# Designing a minibinder for ATP synthase subunit delta

The target is ATP synthase subunit delta from Apilactobacillus, or possibly one domain of it.

Target sequence: MLDKITFAKRYSKALYEVLEEQNQVESGLSELLSIKQVFDDNSSLSRVLTDVSFPEDKKESLIKPLIDNSDVEYVKNLLKVLLGSNKMDEFTLIVEEFEHSYNEKHKIVHADALSVVPLSDEQKQKLTDVFKARVGANEVILNNKVDQSLIGGVILKSSNVIFDGSVKTKINNIKKLLLS

The starting design is a helical minibinder of 63 residues: DKKEEKKAKKLIKEIKKAAKKDDESLTKVLKKIAGNNFSLKSLAKLIAVAAEAFEALWKKKKQ

Modelled complex:
Amino acid sequence: MLDKITFAKRYSKALYEVLEEQNQVESGLSELLSIKQVFDDNSSLSRVLTDVSFPEDKKESLIKPLIDNSDVEYVKNLLKVLLGSNKMDEFTLIVEEFEHSYNEKHKIVHADALSVVPLSDEQKQKLTDVFKARVGANEVILNNKVDQSLIGGVILKSSNVIFDGSVKTKINNIKKLLLS
Amino acid sequence: DKKEEKKAKKLIKEIKKAAKKDDESLTKVLKKIAGNNFSLKSLAKLIAVAAEAFEALWKKKKQ
């Protein structure tokens, strides 16, 4: 696991730098996310591509359509390298690290807003503005999720930060204290 | 668009038909897919179906 994370961070950093020099970071990210969705939805594809006993010409036949239809040269190169090194199972992690780097550089924060009922567009915008100011982000992309187990309030979660103003969390913290 | 969806649906049927025969037939269908201009979304669906078929055929060979 640690070797895979280290490889993914190194590759994503190098990929980001070369795409940035070519002004292709956004187009590259768009293609990477589209292809990642394929792997996330289809575990058979990853298993076949990383199985050392599976014929190489069949693996190539599966990936070649993606390579041929990519508009970003270094995304094509990534797919070729991972296929040839039998590391296609690391593709998703590389994309995640690449997206993380993009969001850090552009101060884009993806946050989940957990609430008892769906938030209105006005409520979402107000929460977005407050959270943006609170974390110093240039942009907050808010995904509202309904969690009926909340008694009230709103939980805002990002990758590294949780703001929990829910009544449920206050009750659960008391429960943890009593049970430990 | 609608024309691309029709092509993709036809190719999915060809993938399933080829998978009933052998892996060589399935590889030929994948070469046809590579020769067409499909969006990444449509390619994703086609490749997913083909990968499931290859995995099933490969498991039978090992047994």

The site is mostly helical, running from about target S34 to N69, with loop segments at N42 and from D51 to P55. The binder faces it with helices 2 and 3. All structures and binding outcomes here come from computation, and none is a measurement.

Each step makes one or more substitutions in the incumbent, the best design so far, and is compared with it. Substitution positions always refer to the binder.

## Helix 3 and its neighbours

Problem: Step 1 changes F to Q at position 54, in helix 3. What happens to predicted affinity?

Solution: It falls sharply, and the incumbent stays. Binder F54 rests against target F54, K58 and L62, whereas the glutamine variant cannot be placed reliably. A flexible, polar amide is probably a poor replacement for a ring on this largely nonpolar patch.

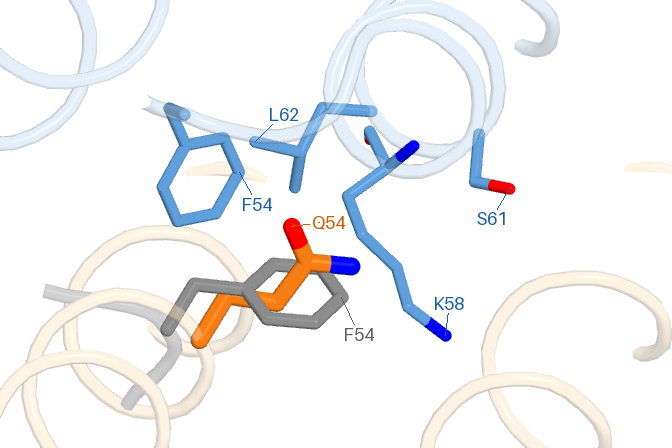
F to Q at position 54 beside target F54, K58, S61 and L62, with the old side chain gray, the new one orange and target residues blue. In every panel, a dashed line is a polar contact in that particular model; only those that persist from model to model count as bonds in the text.

Problem: Step 2 combines L to M at position 30 in helix 2 with A to V at position 44 and E to N at position 55 in helix 3. How does it fare?

Solution: The predicted effect is negative, and the set is dropped. In the incumbent, L30 touches target S61 and L62, and A44 touches target V38. Binder E55 hydrogen-bonds to target S44, lies against V48 and forms a salt bridge with R47. Asparagine cannot supply that charge, but the variant's placement is uncertain and no single substitution can be blamed.

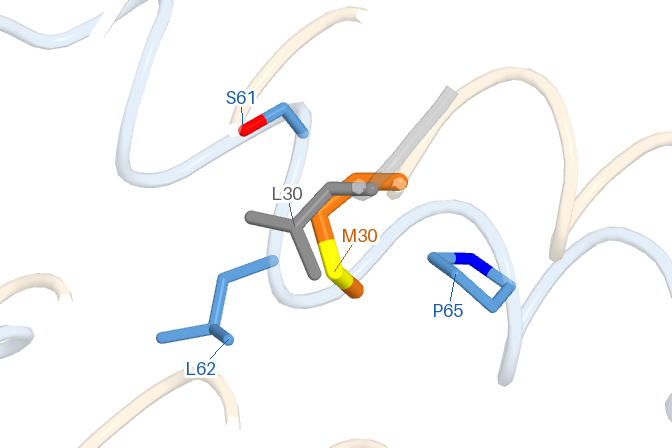
L to M at position 30, with target S61, L62 and P65.

Problem: Step 3 changes A to L at position 51, midway along helix 3. What follows?

Solution: Predicted affinity falls steeply, so alanine stays. Its methyl group sits against target L45 and L62. The leucine variant has no dependable binding geometry, which suggests that this hydrophobic spot has too little room for it.

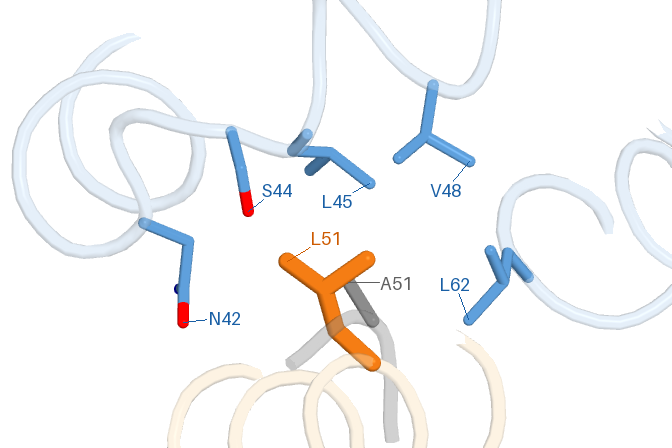
A to L at position 51, with target L45, V48 and L62.

Problem: Step 4 changes W to H at position 58, late in helix 3. What is the predicted effect?

Solution: It is about neutral, and the incumbent stands. Like tryptophan, histidine hydrogen-bonds to target S53 and touches S53 and F54. It loses target P55, while the backbone of binder F38 gains a hydrogen bond to target N69. A smaller ring capable of hydrogen bonding seems adequate here.

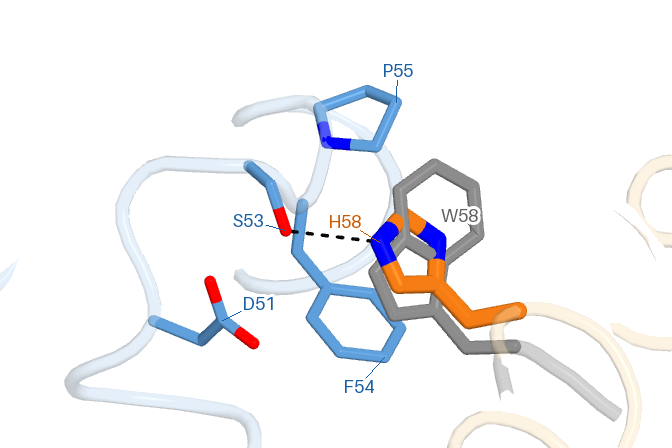
W to H at position 58, with target S53, F54 and P55.

Problem: Step 5 makes three substitutions in helix 3: L to E at position 43, A to Y at position 44 and A to L at position 51. What results?

Solution: The predicted effect is strongly negative, and none is kept. The incumbent's L43 lies on target P65 and N69, A44 on V38, and A51 on L45 and L62. No trustworthy complex emerges for the variant. Leucine at 51 is damaging alone in step 3, so this result says little about the other two.

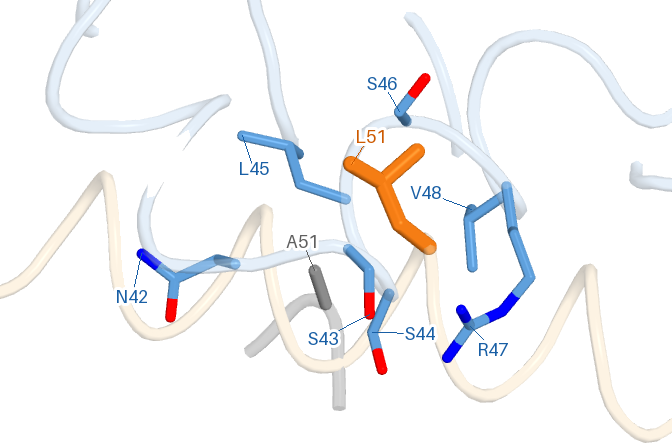
A to L at position 51, overlaid on the earlier design's pose, with target S44, L45 and V48.

## The surface from target S61 to N69

Problem: Step 6 changes L to K at position 30, in helix 2. Which way does predicted affinity move?

Solution: It falls, and leucine stays. Lysine hydrogen-bonds to target S61 but gives up leucine's packing against S61 and L62. The salt bridge to target K58 passes from binder E24 to D23, which loses its packing there, and binder A34 leaves target P65. The new polar contacts apparently do not make up for these losses.

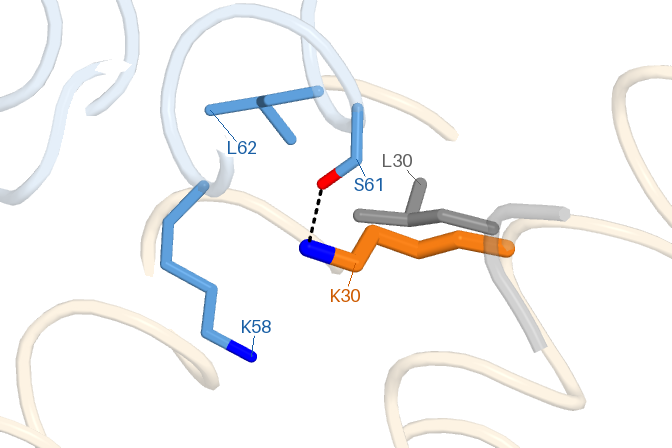
L to K at position 30, with target K58, S61 and L62.

Problem: Step 7 changes L to Y at position 43, early in helix 3. How does it compare?

Solution: Predicted affinity holds roughly steady, so the incumbent remains. Tyrosine covers target P65 and N69 just as leucine does, although binder I33 loses touch with P65. There seems to be room for a ring, but no advantage in it.

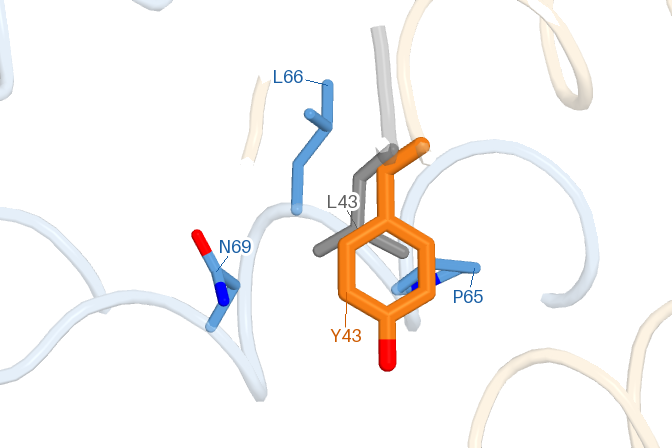
L to Y at position 43, with target P65, L66 and N69.

Problem: Step 8 joins A to L at position 34 in helix 2 with L to K at position 40 and A to T at position 48 in helix 3. What happens?

Solution: A large fall in predicted affinity rules out the set. Beforehand, A34 meets target P65, L40 meets target E31 and S34, and A48 meets target N42. The variant's position on the target is unresolved. Either enlarged alanine site or the added charge could be responsible.

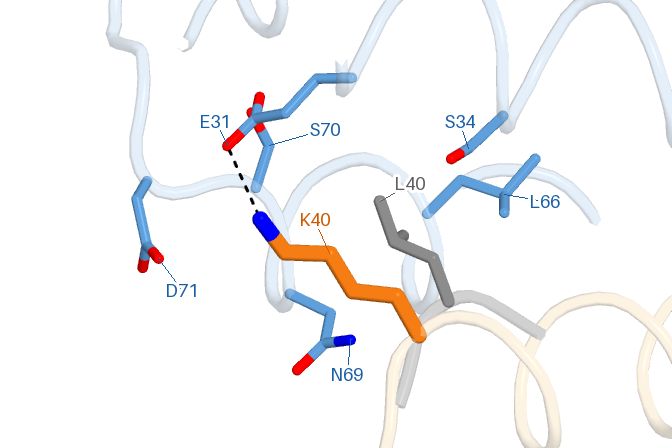
L to K at position 40, with target E31, S34, L66 and N69.

Problem: Step 9 changes I to V at position 47, in helix 3. What is the outcome?

Solution: Predicted affinity is essentially unchanged, and isoleucine stays. Valine keeps the contacts with target L45, P65 and L66 and adds L62. Binder L40 also reaches target L66, and binder E52 hydrogen-bonds to target N42. The hydrophobic patch appears to accept either branched side chain, and the extra contacts bring no clear benefit.

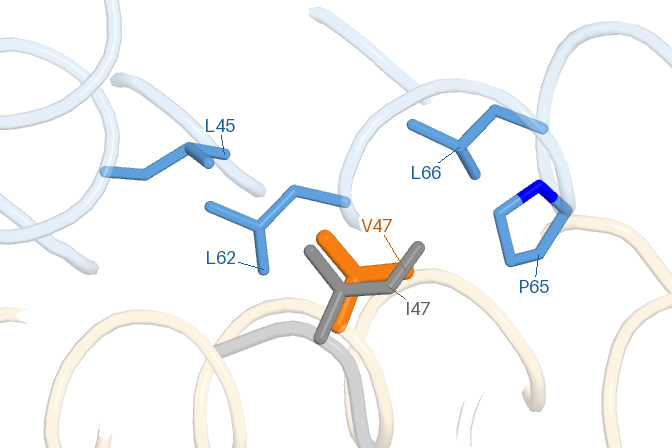
I to V at position 47, with target L45, L62, P65 and L66.

## Around target N42 and K58

Problem: Step 10 changes A to G at position 48, in helix 3. What is the predicted effect?

Solution: It is positive, and this variant becomes the incumbent. Alanine presses against target N42, whereas glycine only grazes it, and binder A34 loses target P65. These contacts do not explain the gain. Glycine usually destabilizes a helix, but removing the methyl group may ease crowding at N42.

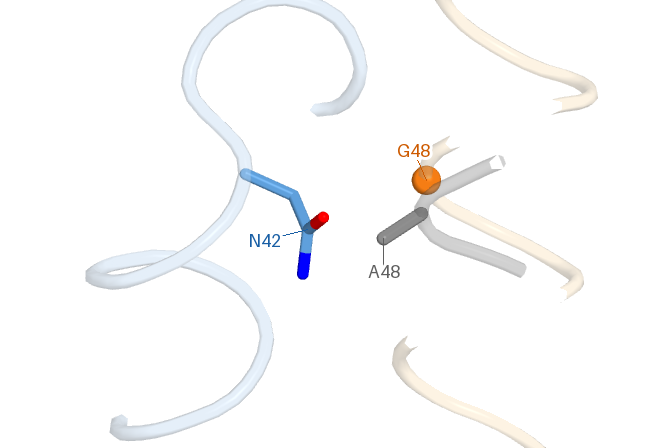
A to G at position 48, with target N42.

Problem: Step 11 combines E to D at position 24 in helix 2 with L to I at position 40 and I to L at position 47 in helix 3. How does it fare?

Solution: Predicted affinity rises, and all three are carried forward. The shorter D24 keeps the salt bridge to target K58 without E24's close approach to the like-charged target D57. Binder I40 touches target S34 and V38, as leucine does in the previous incumbent, and L47 keeps target P65 and L66 but loses L45.

Elsewhere, binder A34 settles against target K64 and P65, and the A44 backbone hydrogen-bonds to target N42. Binder K62 loses its salt bridge to target D51 and its hydrogen bond to S53. Reduced repulsion may help, but the credit belongs to the set.

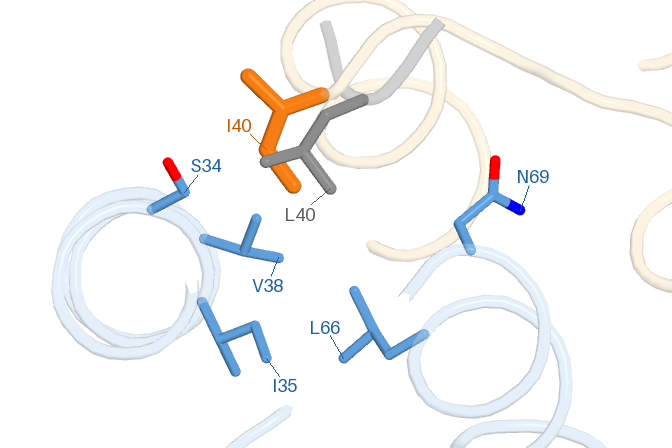
L to I at position 40, with target S34, V38 and L66.

Problem: Step 12 changes F to Y at position 54, in helix 3. What does predicted affinity do?

Solution: It stays about level, and phenylalanine is retained. Tyrosine keeps target K58 and L62, loses target F54 and hydrogen-bonds to S61. Binder K62 regains its bond to target S53, while A34 loses P65. Together with step 1, this suggests that the aromatic ring is what matters.

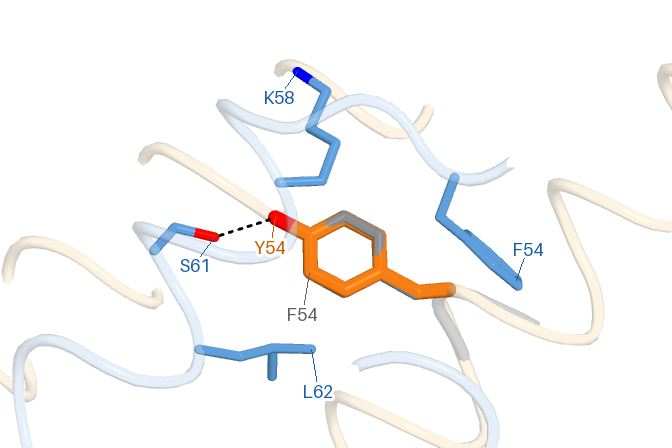
F to Y at position 54, with target F54, K58, S61 and L62.

## The flanks of the interface

Problem: Step 13 makes A to F at position 34 in helix 2, with L to G at position 43 and A to E at position 44 in helix 3. What results?

Solution: The predicted effect is heavily negative, so the incumbent stays. There, A34 touches target K64 and P65, L43 touches N69, and A44 touches V38 while its backbone bonds to N42. The variant yields no reliable arrangement, leaving the effects of added bulk, a removed side chain and a new charge entangled.

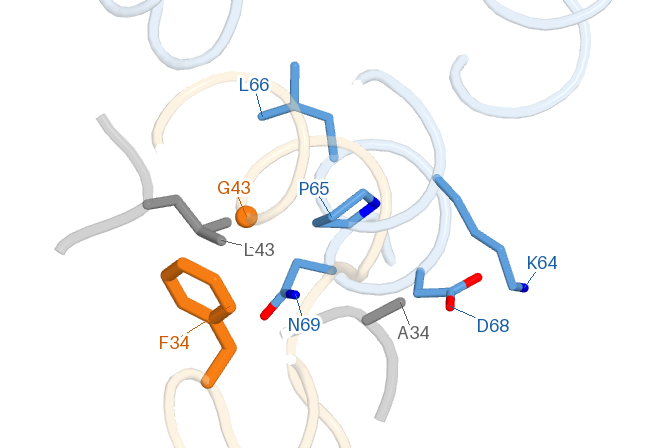
A to F at position 34 and L to G at position 43, overlaid on the earlier design's pose, with target K64, P65 and N69.

Problem: Step 14 changes only A to Y at position 34. What follows?

Solution: Predicted affinity falls a long way, and alanine stays. It fits close against target K64 and P65, while the tyrosine variant cannot be positioned with any certainty. Lack of space is the likely cause, consistent with the sets containing leucine or phenylalanine here.

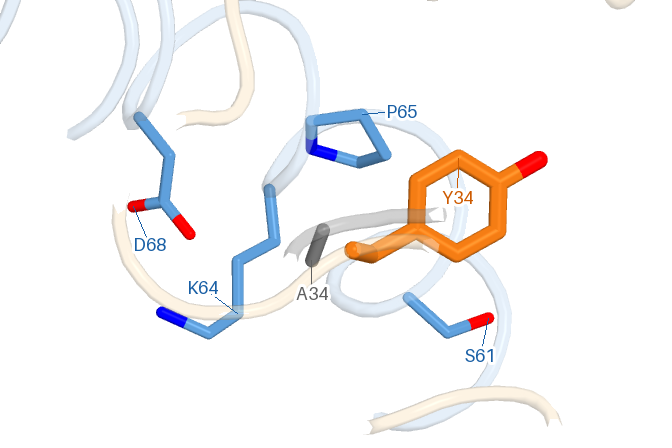
A to Y at position 34, overlaid on the earlier design's pose, with target K64, P65 and D68.

Problem: Step 15 changes only A to E at position 44. What is the predicted effect?

Solution: It is strongly negative, and the substitution is discarded. Glutamate keeps the contact with target V38 and the backbone bond to N42, but it runs up against the like-charged target D41, and the binder shifts. Repulsion probably contributes. Size may also matter, since the sets with valine or tyrosine here lose ground too.

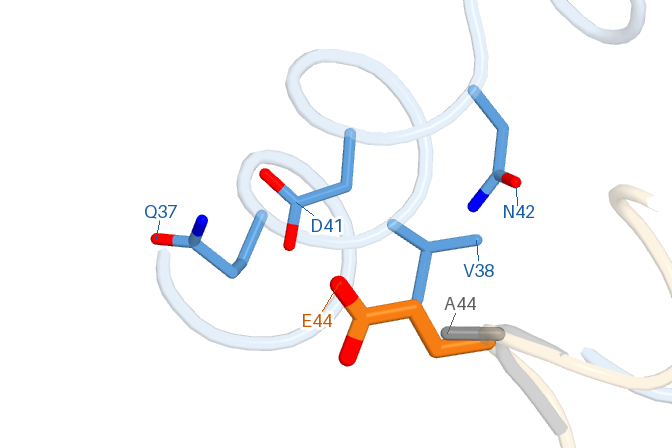
A to E at position 44, with target V38, D41 and N42.

Problem: Step 16 combines L to V at position 47, E to H at position 52 and E to Q at position 55, all in helix 3. How does it compare?

Solution: Predicted affinity falls, and the set is not adopted. Valine touches target L45 in place of P65 and L66, and position 52 only brushes target S44 with either residue. Glutamine keeps target V48 but trades the R47 salt bridge for a hydrogen bond to S44. Binder K62 regains its bond to target S53. The lost salt bridge is a plausible cause, as in step 2, but valine's packing also differs from step 9, and neither is isolated.

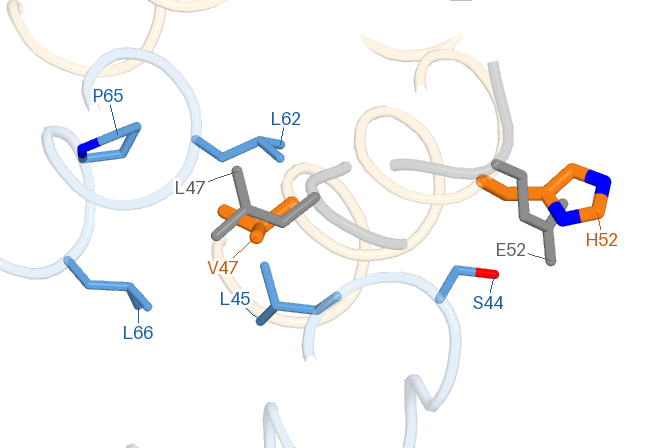
L to V at position 47 and E to H at position 52, with target S44, L45, P65 and L66.

Problem: Step 17 changes D to M at position 23, in helix 2. What happens?

Solution: The predicted effect is positive, making this the incumbent. Aspartate lies against target K58 alone, while methionine also reaches target F54. The longer, nonpolar side chain probably extends the hydrophobic contact enough to outweigh the loss of binder T27's hydrogen bond to K58.

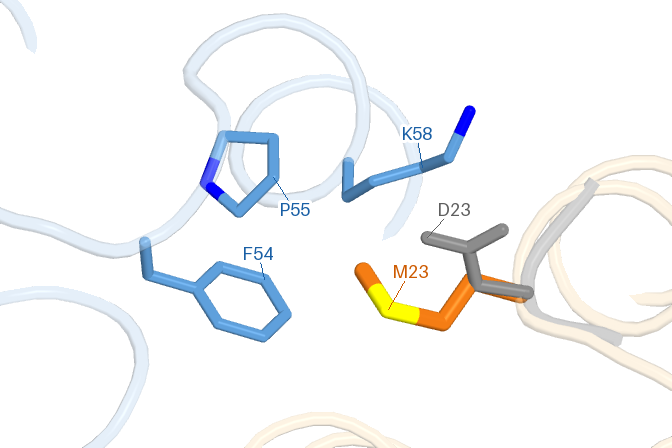
D to M at position 23, with target F54, P55 and K58.

## The whole interface

The best design overall comes from step 17 and carries M23, D24, I40, L47 and G48. Its predicted affinity is far above the starting design's, and its interface is modelled with confidence.

Final sequence: DKKEEKKAKKLIKEIKKAAKKDMDSLTKVLKKIAGNNFSIKSLAKLLGVAAEAFEALWKKKKQ

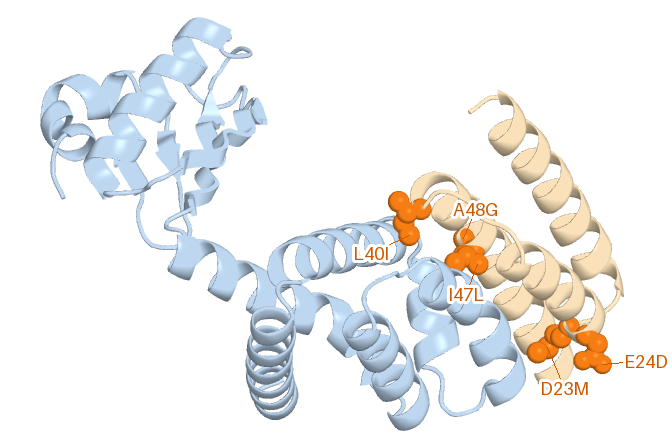
The final complex, with the target pale blue, the binder pale orange and side chains that differ from the start as orange spheres.

The predictions favor a nonpolar core over target F54, L62, P65 and L66: an aromatic ring at binder position 54, leucine at 30, a branched hydrophobic residue at 47 and methionine at 23. Small residues suit the close approaches, with alanine at 34, 44 and 51 and glycine at 48. Position 43 accepts leucine or tyrosine, and 58 accepts tryptophan or histidine. The favored design also places I40 against target V38 and pairs the acidic D24 and E55 with target K58 and R47, although the separate value of these three is untested.

The predictions argue against bulk at 34 or 51, glutamine at 54, lysine at 30, and an acidic side chain at 44, next to target D41.